# Changing a minibinder against a Nucleocytoviricota nuclease

The target is a nuclease from Nucleocytoviricota sp.

Target sequence: MNFDWSSVDNKFPIFTMEGEHLVGKCVDVYDGDTVKIVMPIVLDGKLTNKLFRWNCRINRVDTPEIRTKNKKEKDYAKVVRNALREKVLNKLVFVKCLDFDKYGRLLTELYINDDYNYENIDCDNCNDKLLNIGNWLVNNKYAKEYFGGTKLKWFIDE

Starting binder sequence: MSELRDEDAEALVELIQSGNEKGIELFEALIEEWRKAISGDKDAAKRIKKLIKEIGELAEEYAEKKKKK

Co-folded model of the target and the binder:
Amino acid sequence: MNFDWSSVDNKFPIFTMEGEHLVGKCVDVYDGDTVKIVMPIVLDGKLTNKLFRWNCRINRVDTPEIRTKNKKEKDYAKVVRNALREKVLNKLVFVKCLDFDKYGRLLTELYINDDYNYENIDCDNCNDKLLNIGNWLVNNKYAKEYFGGTKLKWFIDE
Amino acid sequence: MSELRDEDAEALVELIQSGNEKGIELFEALIEEWRKAISGDKDAAKRIKKLIKEIGELAEEYAEKKKKK
Repeated sequence: MNFDWSSVDNKFPIFTMEGEHLVGKCVDVYDGDTVKIVMPIVLDGKLTNKLFRWNCRINRVDTPEIRTKNKKEKDYAKVVRNALREKVLNKLVFVKCLDFDKYGRLLTELYINDDYNYENIDCDNCNDKLLNIGNWLVNNKYAKEYFGGTKLKWFIDE
Repeated sequence: MSELRDEDAEALVELIQSGNEKGIELFEALIEEWRKAISGDKDAAKRIKKLIKEIGELAEEYAEKKKKK
């Protein structure tokens, strides 16, 4: 292997998975919007045979925080996490890869093959569509839509 | 079978890591159908369900071989 180091500078592309569409196994659910997924990467236009565990965030949603001093929020966060675990943990998930966030997590949209499409209200033709997990979280009041900035409070009376 | 069991997903991961040709073929087919689905192919979800059934059958075969060892 013989690289030409003299031709590289700070304009060289940053590695990204943005635009990749992959399938992986969800192996951990930390909270309602943060999971770990085992999946390959794409090198030279081809899927690798080697799998990697990725720290992933579900894009455009905010869920209650597990690590909060607010008791009501913490308790609800555990409810949300358990609901997400029932949907995705140890299952194959369909992954739309975005870029990495400032914390090093892979931003994703997640979809599952779910026979019960009762919670997908964005489905114009609800037969034979994959369930978008982010939409499912919002529709069930497990998450709020999130586009960056200051997170909304989960419990106003506190 | 329209939904993959946890054991079936685990078996597929093991088959891919071990280089099993059928496991890799099914996994690549599943990714191809996912790419079609997100691009608007309305029939891709049906083909995904068929692939999930095939994966389940392979996983059952794999689990039986493990028991005999």

All structures and effects here come from computer prediction, and none has been confirmed by experiment.

## Trial 1

The starting binder, our first baseline, receives p.Asp6Val/p.Ile38Pro. Its Asp6, in helix 1, touches target Asn90 and forms a salt bridge with Lys91, while its Ile38, in helix 2, rests on target His21 and Lys96.

The pair seems to hurt predicted binding badly. No reliable bound arrangement emerges. Valine removes a charge and proline may disrupt the helix, so either could be responsible.

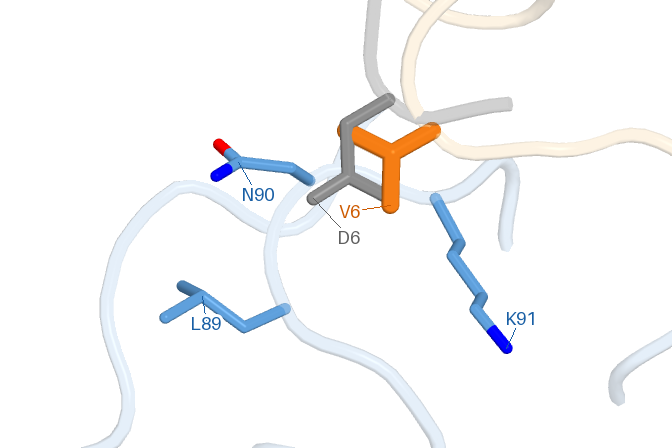
Position 6 (p.Asp6Val) near target Leu89, Asn90 and Lys91, with the old side chain gray, the new one orange and target residues blue. Here and below, any dashes link polar atoms that lie close in one sampled model; the text counts only contacts that most of the models share.

## Trial 2

In p.Ser2Leu/p.Ile31Leu/p.Ile38Leu, loop residue Ser2 starts out grazing target Asp115. On helix 2, Ile31 lies against target Leu22, Val23 and Leu47, and Ile38 against His21 and Lys96.

Under these changes, predicted binding is much worse. Leu2 gains a backbone hydrogen bond to target Asp115, but Leu31 loses Leu47 and Leu38 trades Lys96 for Tyr111. The binder's Asp6 also loses its salt bridge, suggesting a wider disturbance with no clear source.

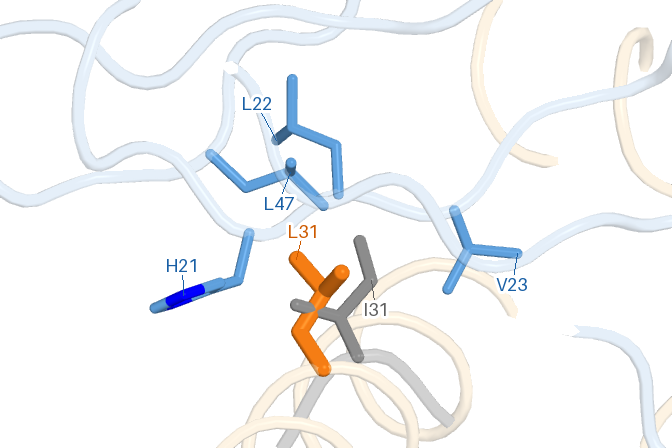
p.Ile31Leu beside target His21, Leu22, Val23 and Leu47.

## Trial 3

Next comes p.Glu10Tyr/p.Arg35Phe. Glu10, in helix 1, brushes target Lys25, and Arg35, in helix 2, hydrogen-bonds to the backbone of target His21.

Introduce these and you get a steep decline in predicted binding. The binder has no dependable placement. Bulky aromatic rings may suit one or both of these polar sites poorly.

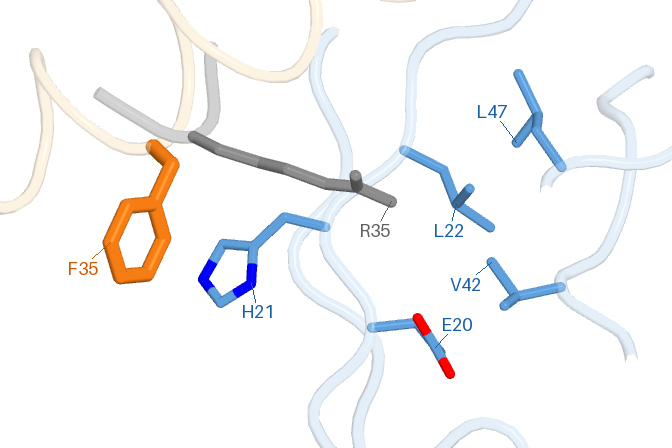
p.Arg35Phe near target Glu20, His21, Leu22 and Leu47.

## Trial 4

With p.Asp6Glu/p.Phe27Tyr, the residues replaced are Asp6, beside target Asn90 and Lys91, and helix 2's Phe27, which covers target Val23 and Pro40.

Following these changes, the complex shows improved predicted binding and becomes the baseline. Tyr27 keeps the ring's contacts, reaches target Leu47 and hydrogen-bonds to the Val23 backbone, plausibly anchoring a hydrophobic patch. Glu6 retains target Asn90 without the salt bridge. The binder also shifts, bringing its Arg5 against target Lys91, so the credit cannot be divided.

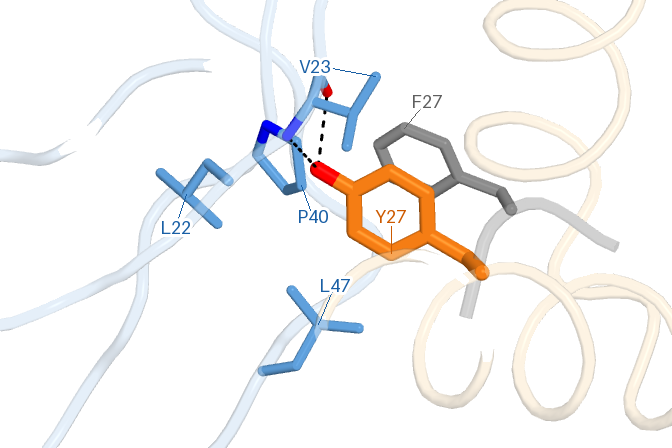
p.Phe27Tyr beside target Leu22, Val23, Pro40 and Leu47.

## Trial 5

The set p.Glu10Gln/p.Arg35Gln/p.Ile48Asn installs amides. In the baseline, Glu10 forms a salt bridge with target Lys25, Arg35 leans on target His21, and helix 3's Ile48 meets target Phe94.

This variant is predicted to bind about as well as the baseline, which stays. Gln10 and Gln35 hydrogen-bond to those same partners, and Asn48 still meets target Phe94. Neutral polar groups apparently suffice at positions 10 and 35.

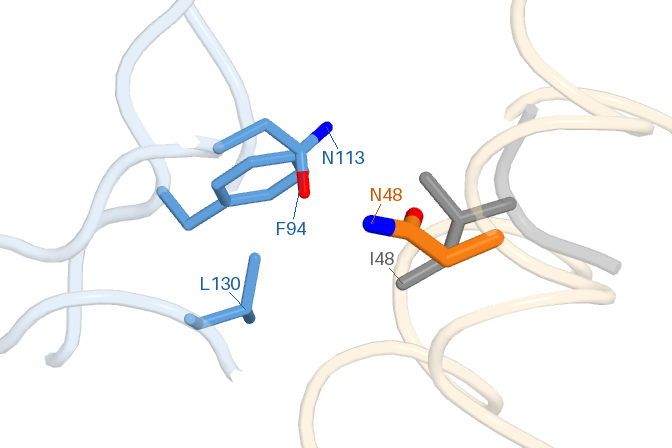
p.Ile48Asn near target Phe94, Asn113 and Leu130.

## Trial 6

Consider p.Trp34Phe/p.Lys49Arg. Trp34, in helix 2, sits among target His21, Phe94, Val95, Lys96, Tyr111 and Leu130, and hydrogen-bonds to the Leu22 backbone. Lys49, in helix 3, only skims target Asp115.

Judged against the baseline, the pair confers improved predicted binding and is carried forward. Phe34 keeps that packing without the hydrogen bond, while Arg49 lightly touches the target loop between Asn113 and Asp128. The smaller ring may fit more comfortably, or arginine may better suit this acidic loop.

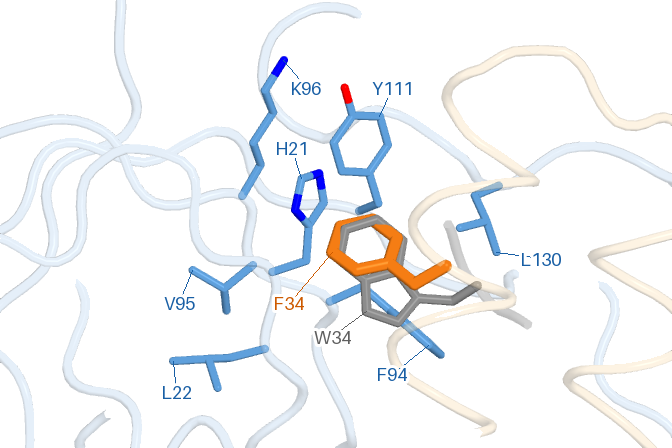
p.Trp34Phe among target His21, Phe94, Val95, Lys96, Tyr111 and Leu130.

## Trial 7

In p.Ile31Leu/p.Ile52Leu/p.Gly56His, Ile31 begins against target His21 and Leu22. On helix 3, Ile52 touches target Leu92 and Gly56 has no lasting partner.

The combination seems not to matter for predicted binding and is set aside. Leu31 now meets target Leu22, Val23 and Leu47, Leu52 moves to Tyr116, and His56 stays free. The binder's Asp8 and Leu12 leave target Leu92, so gains and losses may cancel.

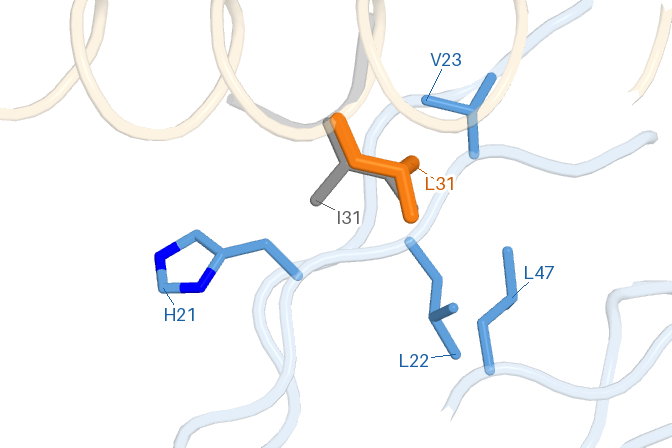
p.Ile31Leu near target His21, Leu22, Val23 and Leu47.

## Trial 8

The set p.Leu12Ile/p.Ile52Leu/p.Gly56His repeats the helix 3 changes, at Ile52 beside target Leu92 and at the unengaged Gly56. Leu12, in helix 1, touches target Val23 and Leu92.

Under this set, predicted binding is better, giving a new baseline. Ile12 holds target Leu92, Leu52 spans Leu92 and Tyr116, and His56 remains free. The binder's Leu4 also settles on target Tyr116, Asn117 and Tyr118. Comparison with trial 7 suggests that keeping Leu92 covered helps, though positions 12 and 31 both differ.

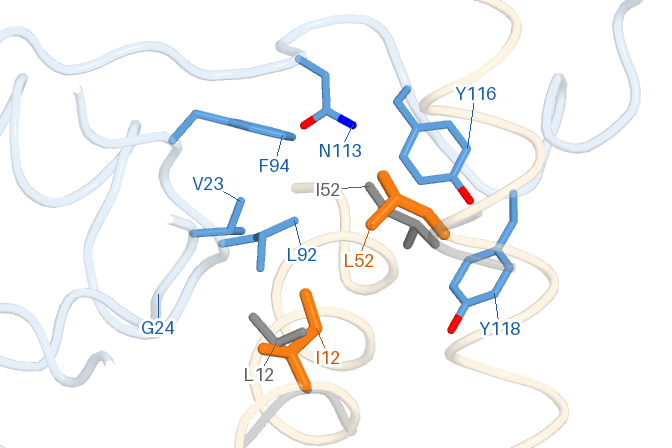
p.Ile52Leu/p.Leu12Ile near target Val23, Leu92, Phe94 and Tyr116.

## Trial 9

Now take p.Leu4Ser/p.Ile16Leu/p.Glu32Ala. On helix 1, Leu4 contacts target Tyr116, Asn117, Tyr118 and Ile121, and Ile16 contacts target Pro40, Asn49 and Leu51. Glu32, on helix 2, has no regular partner.

Introduce these and you get no real shift in predicted binding, so the baseline stands. Ser4 just grazes target Tyr118, Leu16 keeps Pro40 and Leu51, and Ala32 stays free. Leu4's packing may contribute less than its extent suggests.

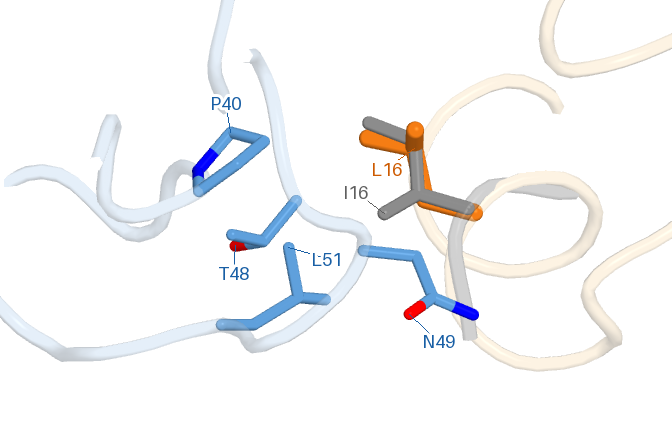
p.Ile16Leu beside target Pro40, Thr48, Asn49 and Leu51.

## Trial 10

The next pair is p.Arg5Lys/p.Phe34Leu. Arg5, in helix 1, hydrogen-bonds to the backbone of target Lys87, pairs backbones with Leu92, forms a salt bridge with Asp114 and lies against the like-charged Lys91. Phe34 occupies the pocket around target Phe94.

Following these changes, the complex shows severely impaired predicted binding. Lys5 touches target Lys91 and Tyr116 and bonds to the Asn113 backbone, but arginine's polar links vanish. Leu34 loses target Val95, Lys96 and Leu130. Either loss could explain the drop.

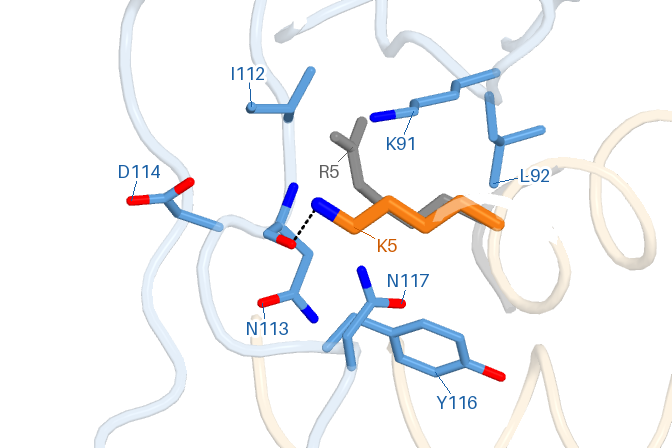
p.Arg5Lys near target Lys91, Leu92, Asn113, Asp114 and Tyr116.

## Trial 11

In p.Leu4Ser/p.Ile31Leu, Leu4 starts on the target's Tyr116 loop, and Ile31 on target His21 and Leu22.

This variant is predicted to be much like the baseline in binding and is not kept. Ser4 makes no lasting contact, while Leu31 adds target Val23. Again, Leu4 looks dispensable.

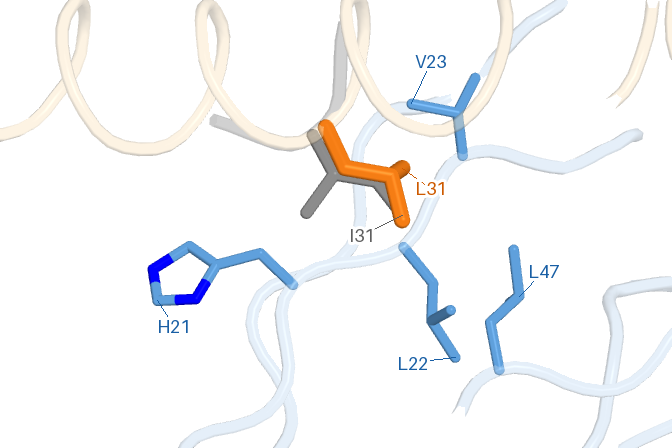
p.Ile31Leu with target His21, Leu22, Val23 and Leu47.

## Trial 12

The set p.Glu3Ser/p.Lys22Arg/p.Ile31Leu replaces Glu3, which skims target Tyr118 from helix 1, the unengaged Lys22 on helix 2, and Ile31, beside target His21 and Leu22.

Judged against the baseline, it confers no appreciable change in predicted binding and is dropped. Ser3 brushes target Lys91, Arg22 stays free and Leu31 again adds target Val23. Either hydrophobic isomer appears adequate at position 31.

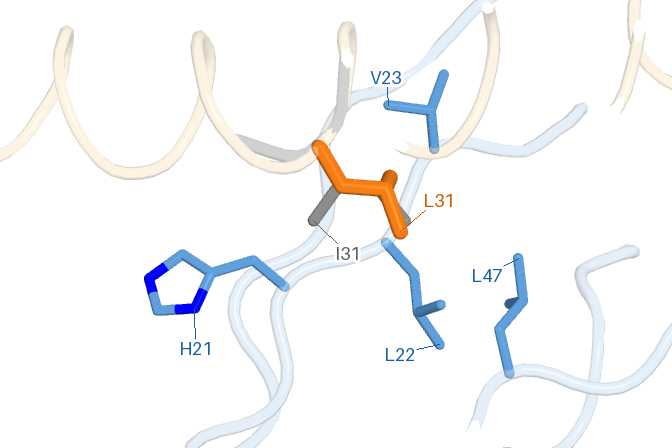
p.Ile31Leu alongside target His21, Leu22, Val23 and Leu47.

## Trial 13

With p.Leu4Ser/p.Gln17Asp/p.Ile38Leu, the old residues are Leu4 on the target's Tyr116 loop, helix 1's Gln17 on target Leu51, and Ile38 on target Lys96 and Tyr111.

These changes seem to leave predicted binding about level, and the baseline holds. Ser4 grazes target Tyr118, while Asp17 and Leu38 keep their partners. Leucine's acceptability at positions 31 and 38 casts suspicion on p.Ser2Leu in trial 2, although that baseline was different.

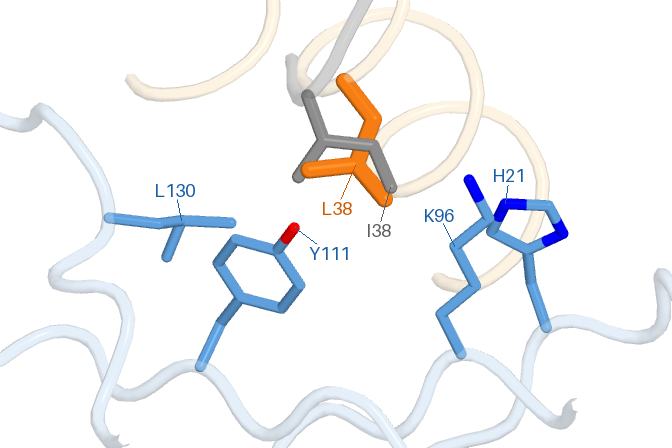
p.Ile38Leu near target His21, Lys96, Tyr111 and Leu130.

## Trial 14

Next is p.Glu7Asp/p.Gln17Met/p.Arg49Lys. Glu7, in helix 1, hydrogen-bonds to target Tyr118, and Gln17 touches target Leu51. Arg49 now rests on target Tyr116, hydrogen-bonds to Asn120 and forms a salt bridge with Asp128.

Under these changes, predicted binding is worse. Met17 keeps target Leu51, but Asp7 disengages and Lys49 only skims target Asn113 and Asn127. Glu7's bond also disappears in trials 9, 11 and 13 without evident cost, making the loss of arginine's branched polar tip the likelier cause.

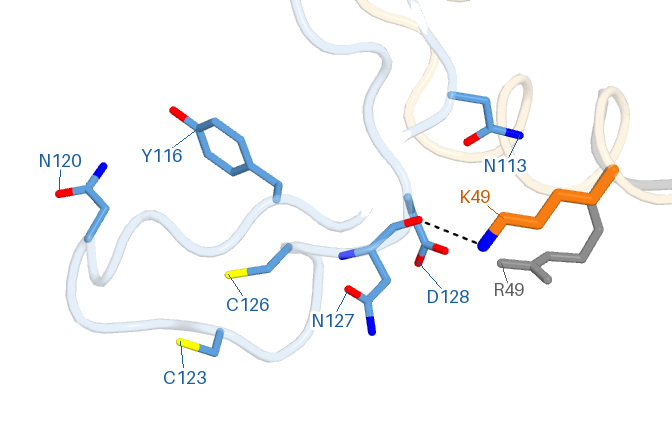
p.Arg49Lys near target Asn113, Tyr116, Asn120, Asn127 and Asp128.

## Trial 15

In p.Ser2Asp/p.Glu6Leu/p.Ala45Arg, Ser2 has no stable partner, Glu6 lies against target Lys91, and helix 3's Ala45 touches target Asp128.

Introduce these and you get a decline in predicted binding. Arg45 hydrogen-bonds to the backbone of target Asn127, Asp128 and Lys129, yet Asp2 and Leu6 make no lasting contact, and the binder's Leu4 loses packing. As in trial 1, removing the acid near target Lys91 may be costly.

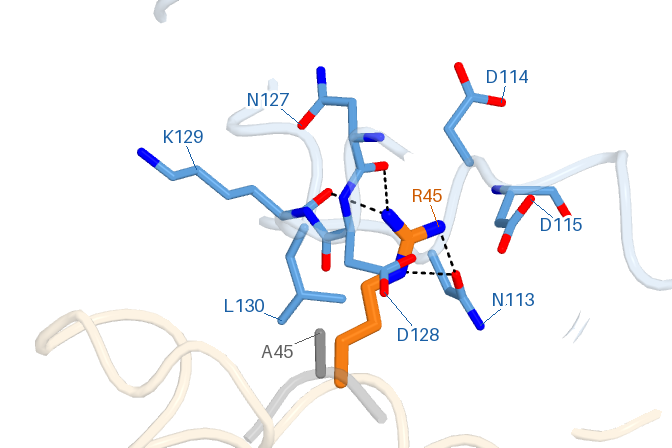
p.Ala45Arg beside target Asn127, Asp128, Lys129 and Leu130.

## Trial 16

The pair p.Leu4Ser/p.Ile16Leu revisits Leu4, on the target's Tyr116 loop, and Ile16, against target Pro40, Asn49 and Leu51.

Following these changes, the complex shows essentially unchanged predicted binding, and the baseline remains. Ser4 disengages, while Leu16 keeps target Pro40 and Leu51 and gains a backbone hydrogen bond to Asn49. This hydrophobic patch apparently accepts either isomer.

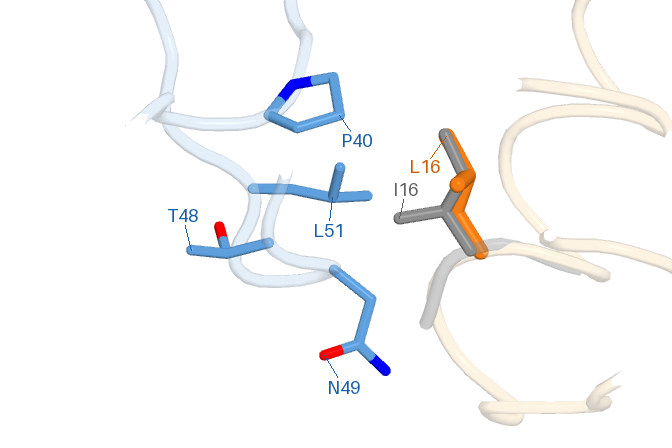
p.Ile16Leu near target Pro40, Thr48, Asn49 and Leu51.

## Trial 17

Consider p.Arg5Val/p.Tyr27Phe/p.Lys46Arg. Arg5 links target Lys87, Leu92 and Asp114, and Tyr27 bonds to the target's Val23 backbone. Lys46, in helix 3, brushes target Asp124.

This variant is predicted to be a far weaker binder than the baseline. Val5 retains only target Lys91, Phe27 keeps its packing without the hydrogen bond, and Arg46 grazes target Ile121 and Asp128. The lost polar links at positions 5 and 27 are plausible causes, but their effects are not separated.

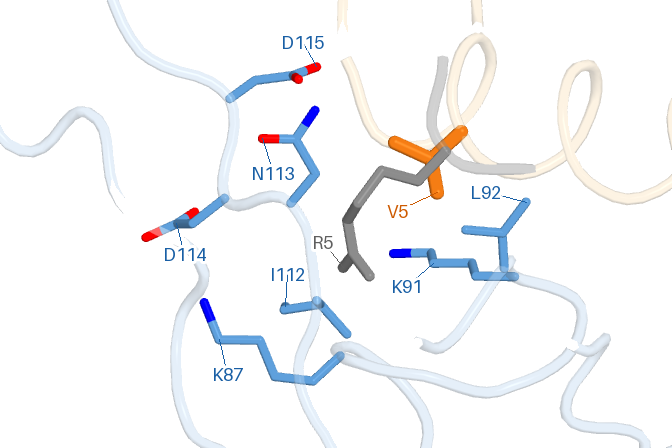
p.Arg5Val near target Lys87, Lys91, Leu92 and Asp114.

## Trial 18

In p.Glu10Asn/p.Ile55Met, Glu10 starts in a salt bridge with target Lys25, while helix 3's Ile55 has no consistent target contact.

Judged against the baseline, the pair confers little change in predicted binding and is not adopted. Asn10 hydrogen-bonds to target Lys25 and Met55 stays free. As in trial 5, an amide seems able to replace the charge.

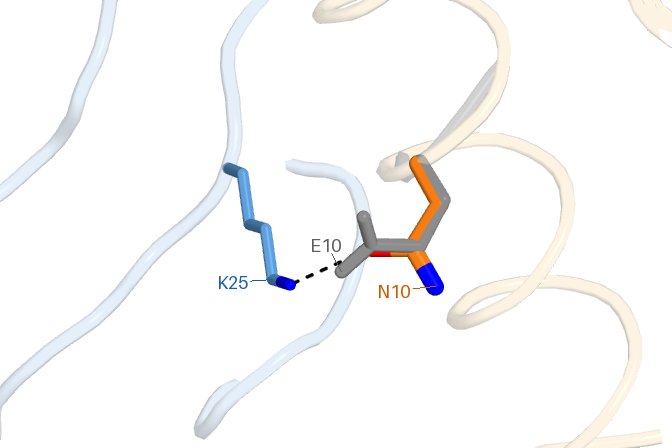
p.Glu10Asn beside target Lys25.

## Trial 19

The pair p.Phe34Tyr/p.Arg35Leu alters neighbors on helix 2: Phe34, in the pocket around target Phe94, and Arg35, against target His21.

These changes seem to hurt predicted binding. Tyr34 touches target Val23, Phe94 and Leu130 but loses His21, Val95, Lys96 and Tyr111, while Leu35 meets His21 and Phe94. The added hydroxyl may unseat the ring, or position 35 may prefer a polar residue.

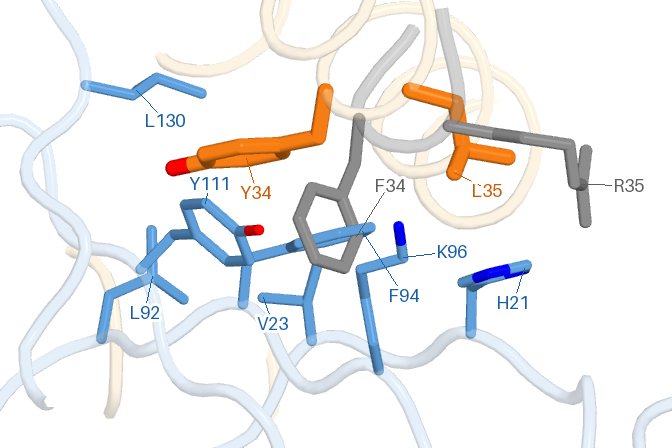
p.Phe34Tyr/p.Arg35Leu near target His21, Val23, Phe94, Lys96, Tyr111 and Leu130.

## What this target wants from a binder

The best design is the baseline from trial 8, carrying p.Asp6Glu/p.Leu12Ile/p.Phe27Tyr/p.Trp34Phe/p.Lys49Arg/p.Ile52Leu/p.Gly56His. It is predicted to bind far better than the start, with a confidently modelled interface.

Final binder sequence: MSELREEDAEAIVELIQSGNEKGIELYEALIEEFRKAISGDKDAAKRIRKLLKEIHELAEEYAEKKKKK

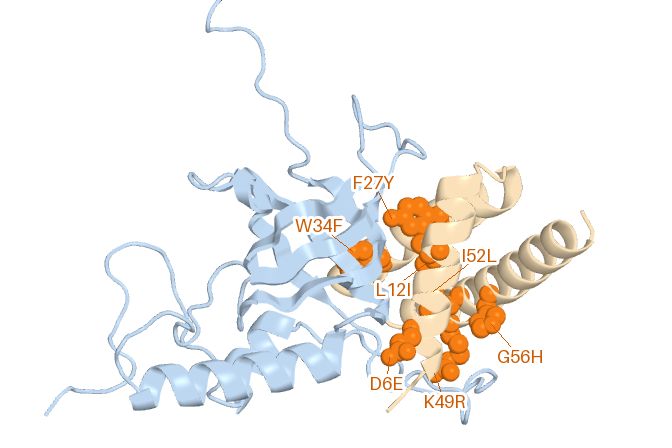
The whole final complex, with the target pale blue, the binder pale orange and side chains that differ from the start as orange spheres.

Every trial combines changes, so preferences at single positions are inferences. The predictions favor hydrophobic coverage of the target's strands: binder Phe34 in the pocket around target Phe94 and Tyr111, binder Ile12 and Leu52 on target Leu92, and binder Tyr27 on target Val23, where its hydroxyl can reach the backbone.

Around that core, they favor arginine at binder position 5, reaching target Lys87 and Asp114, and at 49, reaching target Asn120 and Asp128. An acid suits binder position 6, near target Lys91, while 10 and 35 accept charged or neutral polar residues. Binder positions 16, 31 and 38 take isoleucine or leucine, and 4 tolerates serine.

The predictions argue against replacing either arginine, even with lysine, and against leucine or tyrosine at binder position 34. Hydrophobic residues at 6 or 35, tyrosine at 10, leucine at 2 and proline at 38 also appear only in designs predicted to bind worse.